Researcher: Part of the surface of this DUF4136 domain-containing protein from an Acidobacteriota bacterium is a strand whose backbone offers hydrogen bonds, flanked by both greasy and polar side chains. How does a minibinder satisfy that mixture?

Target: MQSRVVTIGIFGILLGASSSVAQVGTPQDSLRELEALRVEVVMARNPGAARRGVDADFVRDTVEERLDQLDIEPLPNEESNGTTYLSVTLNPARISDGFAVSLLLQLFQSGRLTNGETVMASTWHVHSLGISDVDDLQDYVRNALRNHLETLASAHRGANLR

Starting binder: MNEEEIRSLIRAFVALMKSRPGPYILFIGNVPLYVTLEGNIIYIKAGNTRIRRPIESDEEAVELLLKMVKEQMEKLKKNS

Computed backbone of the complex, before any changes:
Amino acid sequence: MQSRVVTIGIFGILLGASSSVAQVGTPQDSLRELEALRVEVVMARNPGAARRGVDADFVRDTVEERLDQLDIEPLPNEESNGTTYLSVTLNPARISDGFAVSLLLQLFQSGRLTNGETVMASTWHVHSLGISDVDDLQDYVRNALRNHLETLASAHRGANLR
Amino acid sequence: MNEEEIRSLIRAFVALMKSRPGPYILFIGNVPLYVTLEGNIIYIKAGNTRIRRPIESDEEAVELLLKMVKEQMEKLKKNS
Repeated sequence: MQSRVVTIGIFGILLGASSSVAQVGTPQDSLRELEALRVEVVMARNPGAARRGVDADFVRDTVEERLDQLDIEPLPNEESNGTTYLSVTLNPARISDGFAVSLLLQLFQSGRLTNGETVMASTWHVHSLGISDVDDLQDYVRNALRNHLETLASAHRGANLR
Repeated sequence: MNEEEIRSLIRAFVALMKSRPGPYILFIGNVPLYVTLEGNIIYIKAGNTRIRRPIESDEEAVELLLKMVKEQMEKLKKNS
């Protein structure tokens, strides 16, 4: 959940309908100057997925390896509160001929509300749903993570080329 | 994987997109469909195919996505 965004721009915002003056920051803008983050994997215990090589350690290792390739430093989990983190939520569920899989990446950053309070807010995300054959689950998850992280990388590049 | 399970997944996917704006990916196997729903305009990227059009209902979005999923599944069969 993004922090509440103030929509009031500088003087004259309503008179000119100027897009350059009243622009509210986008999720992509929140990636500007992002150089490091902590990875937080959210995955309920799933013996079926674990038997197929998909558990929290697999997800974390896959994500952290990819982040290094994207020049975003994966920080230790012991970093203090308020540290930017990427939440990786994976939910595989058994269906008749495979798994239905939900994968959500959310970036959480410290943000200041209009009342002055600081919160950790979701500033960027990408979410997928899909179906994997039973024996393909690990390859499915590896591919899904790659696509999510490519989406992050593309947005990150866009934010930092300005 | 049968059509009814695929349709059920796509209904859940459309409901999710309406509940929270943002970029989404619909996977059938390893094939990604990149989808964004902004108001009543759906944007879909599947390989080199780009679709941008209005939709009048959730069911219209479901049928469009189902059609695209079936087309991707046909391509995978030809490549196997």

Modeller: The starting binder pairs its first strand with target residues 127 to 131 and lays its first helix over Leu129 and Ile131. All structures and binding outcomes here come from computation, not measurement. Mutations are always in the binder, and residues numbered above 80 are the target's.

Researcher: Take M1F with P23I. Met1 touches Ile131, while Pro23 touches Val126 and pairs with the His127 backbone. Worth it?

Modeller: Probably, yes. A gain in binding is predicted, making this the best design so far. Phe1 spreads over Ile95, Asp97, Ile131 and Asp133, and Ile23 adds Trp124 and Thr151. Extra buried surface may explain it, though neither mutation is isolated.

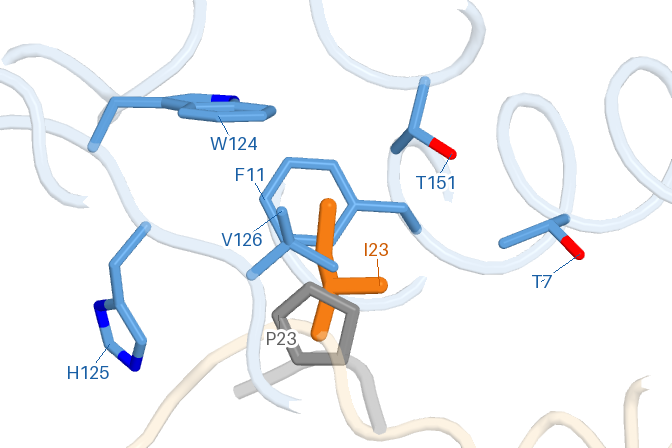
P23I near target Trp124, Val126 and Thr151, with the old side chain gray, the new one orange and the target's residues blue. Throughout, dashed lines are the polar contacts of just the one model drawn; the description keeps to bonds found in a majority of the models.

Researcher: Is binding lost with F1K and F27M? Phe1 has that broad patch, and Phe27 contacts Ser128, Tyr140, Ala144 and Asn147.

Modeller: No, a gain is predicted, and both carry forward. Lys1 finds no stable partner. Met27 keeps Tyr140 and Ala144 and pairs with the backbone of Ile131 as well as Leu129. A flexible side chain may let the strands sit closer.

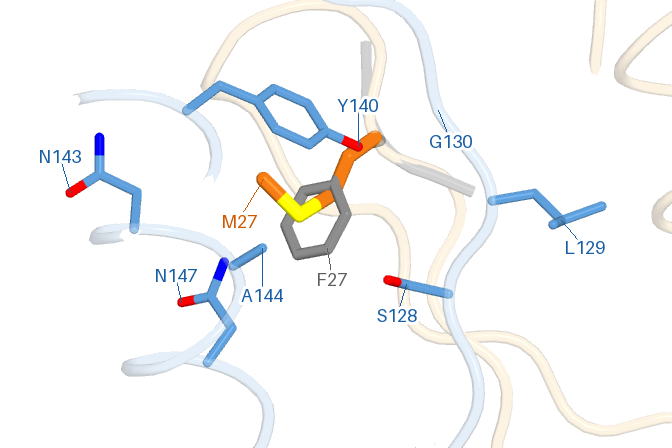
F27M beside target Leu129, Tyr140 and Ala144.

Researcher: Estimate the effect of P21V with I25P. Pro21's backbone bonds to His125. Ile25 pairs with His127 and Leu129 and touches Val126, Ser128 and Asn147.

Modeller: It likely impairs binding severely, and no reliable pose is predicted. Proline lacks the amide hydrogen needed for strand pairing, so Pro25 is the likelier cause.

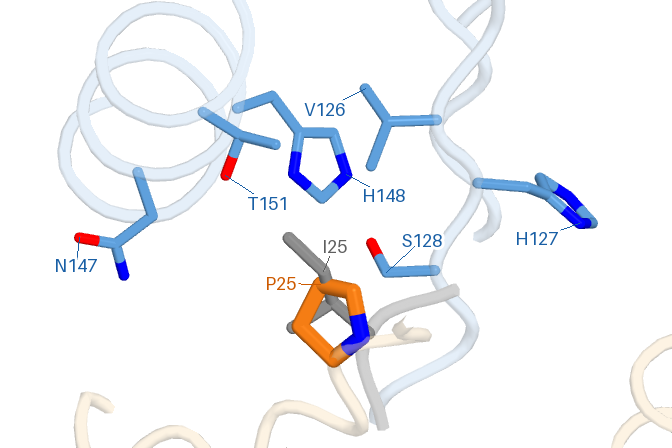
I25P beside target Val126, His127 and Ser128.

Researcher: With F13Y and G29L, would binding suffer? Phe13 rests on Leu129, and Gly29 pairs with the Ile131 backbone.

Modeller: Yes, predicted binding suffers badly. Leu29 keeps the pairing and Tyr13 bonds to the backbone of Ser128 and Leu129, but binder Leu16 leaves Leu129. The hydroxyl may intrude on a snug hydrophobic contact.

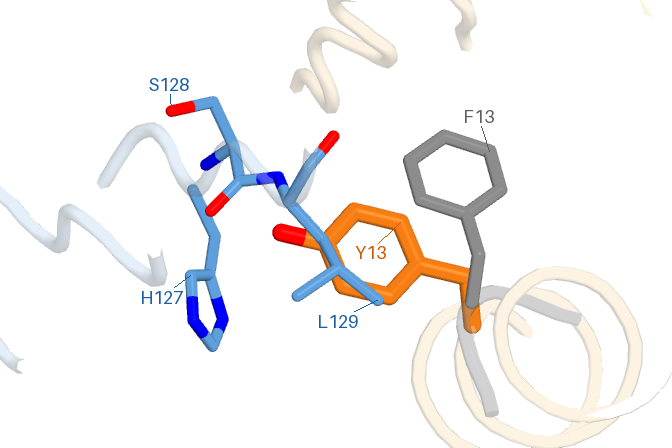
F13Y beside target Ser128 and Leu129.

Researcher: Are E5V and I25T worth making? Glu5 touches Ile95 and hydrogen-bonds to Ser96, and Ile25 sits mid-strand against Val126, Ser128 and Asn147.

Modeller: Probably not; binding is predicted to fall steeply. The pose shifts, Val5 only grazes Ile95, and Thr25 retains just the backbone pairing. Losing both a polar anchor and side-chain packing could account for it.

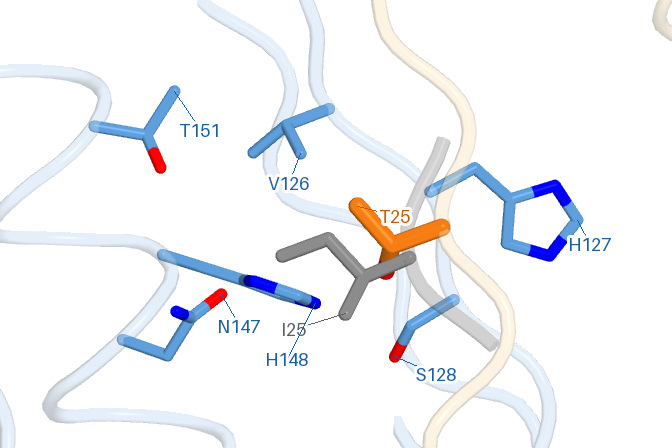
I25T near target Val126, Ser128 and Asn147.

Researcher: Is binding lost with I23V and M27Q? Ile23 touches Val126 and Thr151, and Met27 touches Tyr140 and Ala144.

Modeller: No, it is predicted to stay about level, so the best design so far stands. Val23 gives up Thr151. Gln27 keeps methionine's contacts and adds hydrogen bonds to Tyr140 and Asn147, which may only repay the cost of shedding water.

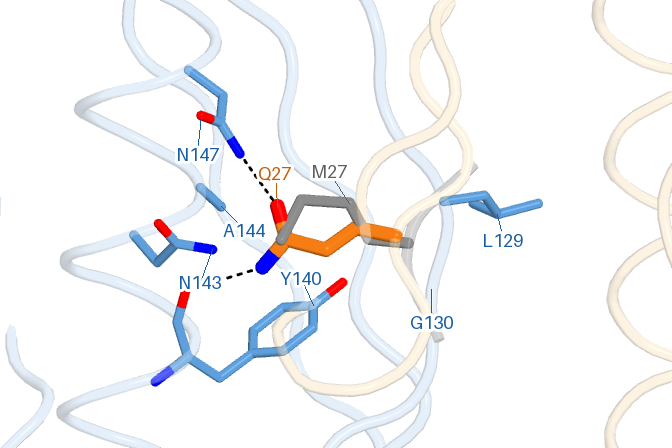
M27Q near target Tyr140, Ala144 and Asn147.

Researcher: What is your estimate for Y24W with Y34H? Tyr24 lies against His127, and Tyr34 only brushes Asn147 and Thr151.

Modeller: Predicted binding is sharply impaired. The new rings make much the same contacts, but binder Arg20 loses its bonds to Gln106 and Ser122, and Leu16 leaves Leu129. The damage looks indirect, and its source is unclear.

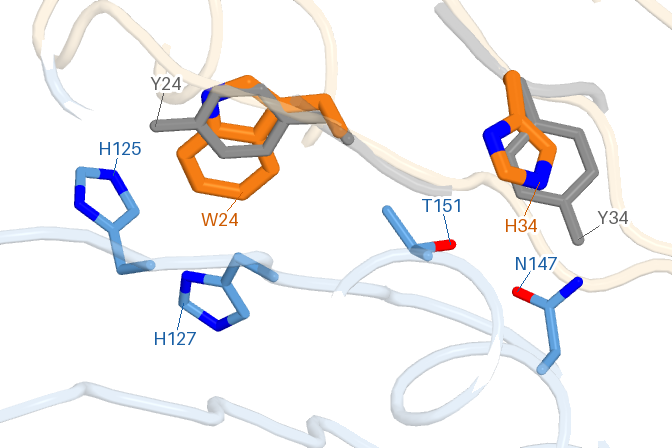
Y24W and Y34H with target His127, Asn147 and Thr151.

Researcher: Would binding suffer with I25V and Y34K? Ile25 reaches Val126, Ser128 and Asn147, while Tyr34 stays at the fringe.

Modeller: Yes, heavily, in the prediction. Val25 touches Ser128 and His148 but misses Val126 and Asn147, Lys34 has no lasting contact, and Gly29 unpairs from Ile131. Even slightly trimming residue 25 may matter, though Lys34 could share the blame.

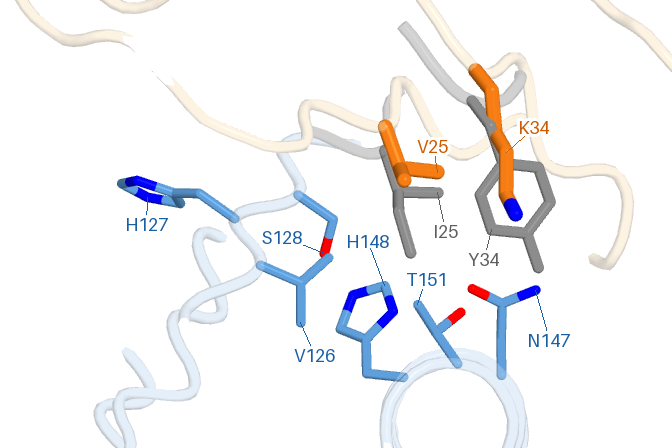
I25V and Y34K near target Val126, Asn147 and His148.

Researcher: Is E5S with L9M worthwhile? Glu5 holds Ser96, and Leu9 covers Leu129, Gly130 and Ile131.

Modeller: Probably not; a decline is predicted. Ser5 makes no consistent contact, and in a shifted pose Met9 touches Ala100 and Leu129. The helix seems to lose its seating.

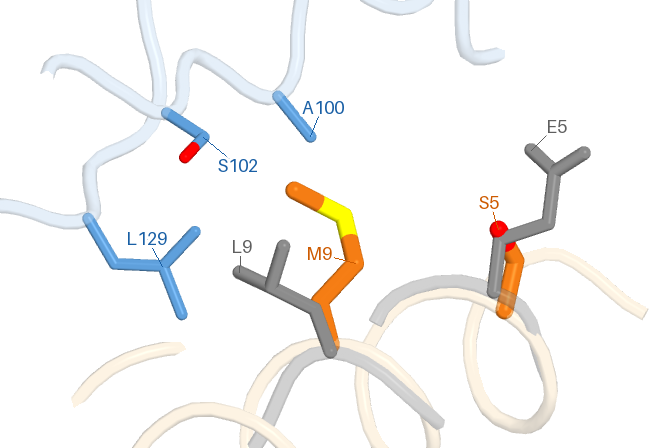
L9M and E5S near target Ala100, Ser102 and Leu129, with the old binder laid onto the new pose.

Researcher: Is binding lost with L9V and I25S? Leu9 spans Leu129 to Ile131, and Ile25 lies against Val126, Ser128 and Asn147.

Modeller: Yes, predicted binding declines. Val9 reaches only Ile131, and Ser25 keeps only backbone bonds. Both smaller residues probably leave gaps, yet the drop is milder than in the Val25 design, so size alone does not explain it.

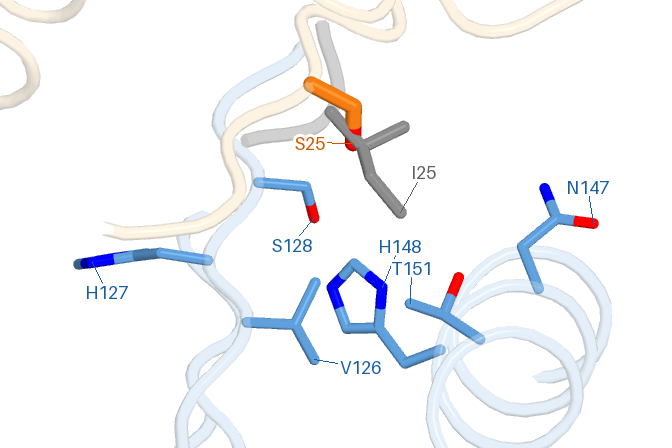
I25S near target Val126, Ser128 and Asn147.

Researcher: Estimate I23K with P32V. Ile23 contacts Val126 and Thr151, and Pro32 leans on Asn147.

Modeller: It likely improves binding, and becomes the best design so far. Lys23 keeps Val126 and the His127 pairing, while Val32 skims Asn143 and Asn147. Met27 gains Asn143 and Tyr34 bonds to Asn147, so the benefit may come from neighbours settling against the target's helix.

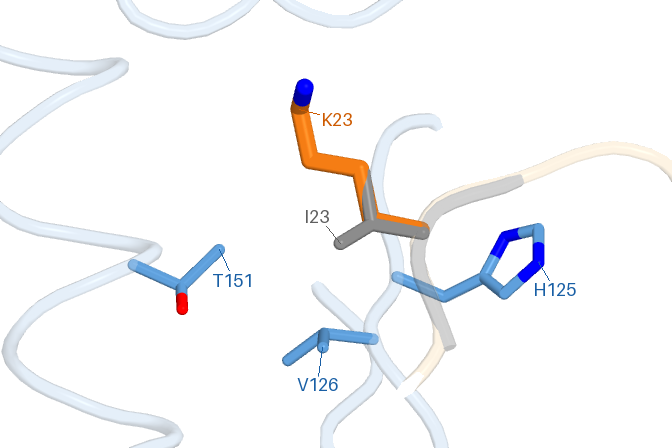
I23K near target His125, Val126 and Thr151.

Researcher: Would G29W with Y34N hurt binding? Gly29 pairs with Ile131, and Tyr34 now touches and bonds to Asn147.

Modeller: No, it is expected to hold steady, and neither is kept. Trp29 retains the pairing, covers Ile131 to Asp133 and bonds to Asp133, while Asn34 loses Asn147. Gain and loss may cancel.

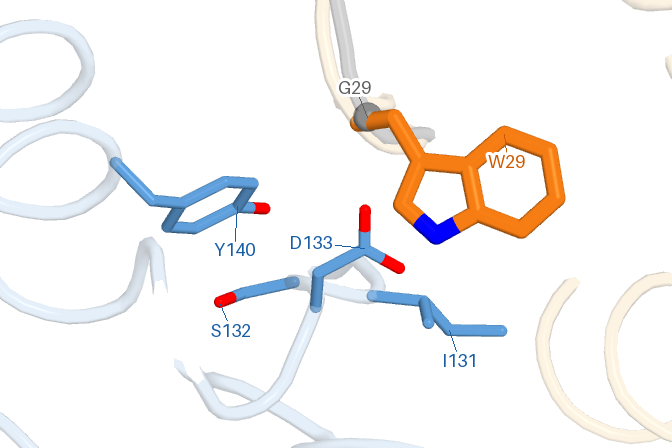
G29W beside target Ile131, Ser132 and Asp133.

Researcher: Are R20N and I25N worth it? Arg20 bonds to Gln106 and Ser122 and lies on His125. Ile25 now also touches His148.

Modeller: Probably not; a large fall is predicted. Asn20 loses those partners, presumably for lack of reach. Asn25 bonds to His148 but gives up Val126 and Asn147, apparently a poor trade.

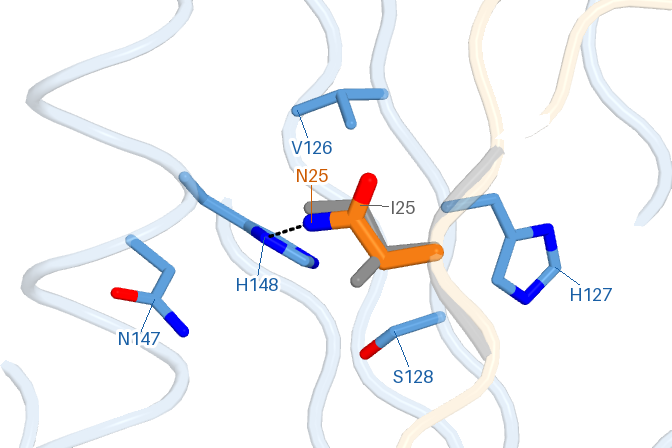
I25N near target Ser128 and His148, with the old binder laid onto the new pose.

Researcher: Is binding lost with E5N and G22Q? Glu5 bonds to Ser96 but sits near the like-charged Asp97, and Gly22 hardly meets His125.

Modeller: Yes, much of it, in the prediction. Asn5 bonds to Ser96 and Asp97, and Gln22 to His125, but Arg20 loses Gln106 and Lys23 loses Val126. Replacing glycine may distort the loop.

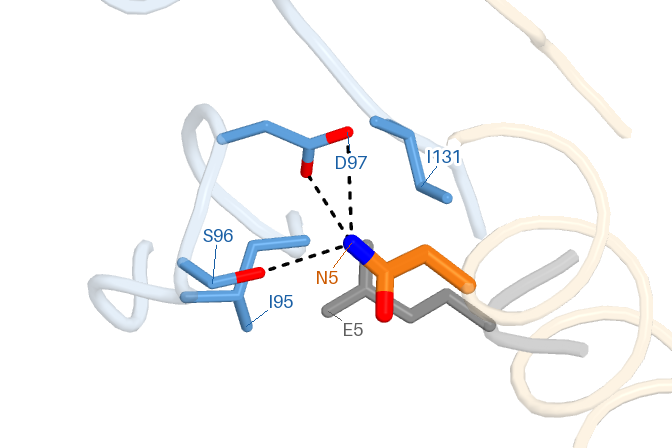
E5N near target Ser96 and Asp97.

Researcher: Estimate E5A with Y24Q. Glu5 bonds to Ser96, and Tyr24 rests against His127.

Modeller: It likely impairs binding greatly. Ala5 merely brushes Ile131, Gln24 scarcely meets His127, and Lys23 unpairs from His127. The tyrosine ring may brace that end of the strand, though the Ser96 bond is gone too.

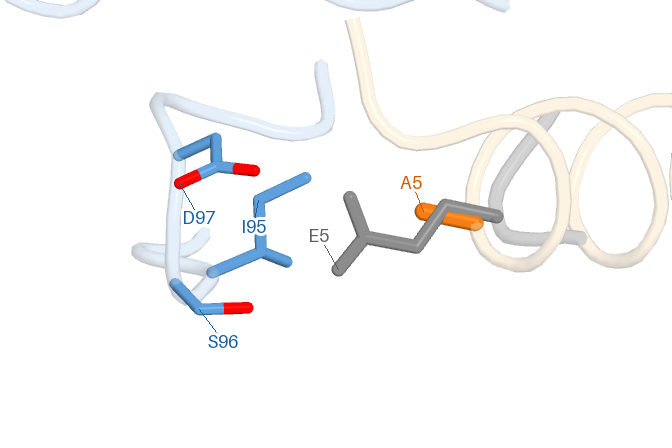
E5A near target Ile95, Ser96 and Asp97.

Researcher: Would binding suffer with A12E and F13Y? Ala12 lightly touches Leu129, and Phe13 sits against it.

Modeller: Yes, a severe loss is predicted. The contacts hardly change, so they don't explain it. Both Tyr13 designs fare badly, which suggests that polar groups are unwelcome beside Leu129.

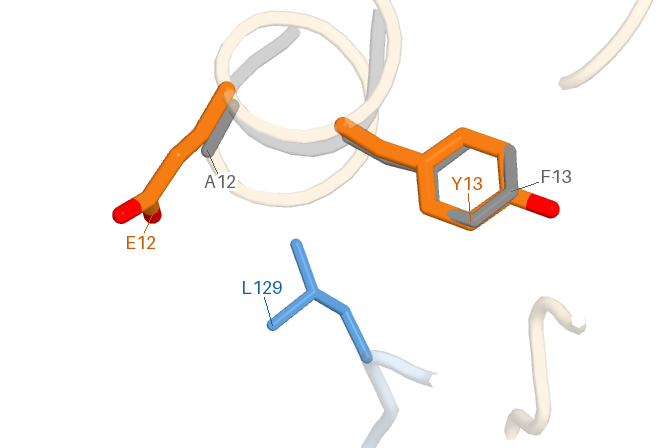
F13Y and A12E beside target Leu129.

Researcher: Which design is best overall, and what does this target want?

Modeller: The one carrying M1K, P23K, F27M and P32V, predicted to bind far better than the start.

Final binder: KNEEEIRSLIRAFVALMKSRPGKYILMIGNVVLYVTLEGNIIYIKAGNTRIRRPIESDEEAVELLLKMVKEQMEKLKKNS

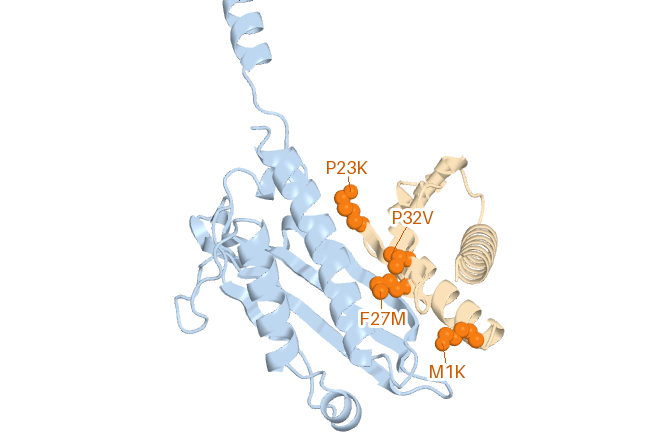
The whole final complex, target pale blue and binder pale orange, with side chains that differ from the start as orange spheres.

Modeller: The predictions favor unbroken backbone pairing from binder positions 23, 25, 27 and 29 to target His127, Leu129 and Ile131. They favor isoleucine at 25, a flexible residue such as methionine at 27, and hydrophobic Leu9, Phe13 and Leu16 around Leu129. Tyr24 lies against His127, and the polar anchors are Glu5 to Ser96 and Arg20 to Gln106 and Ser122. Positions 1 and 23 accept lysine, with Lys1 forming a salt bridge to Asp133 in the final model.

They argue against proline, smaller or polar residues at 25, replacing Glu5, shortening Arg20 and adding polarity beside Leu129. Because every mutation comes paired with another, these preferences are inferences, and extra hydrogen bonds alone do not signal better predicted binding.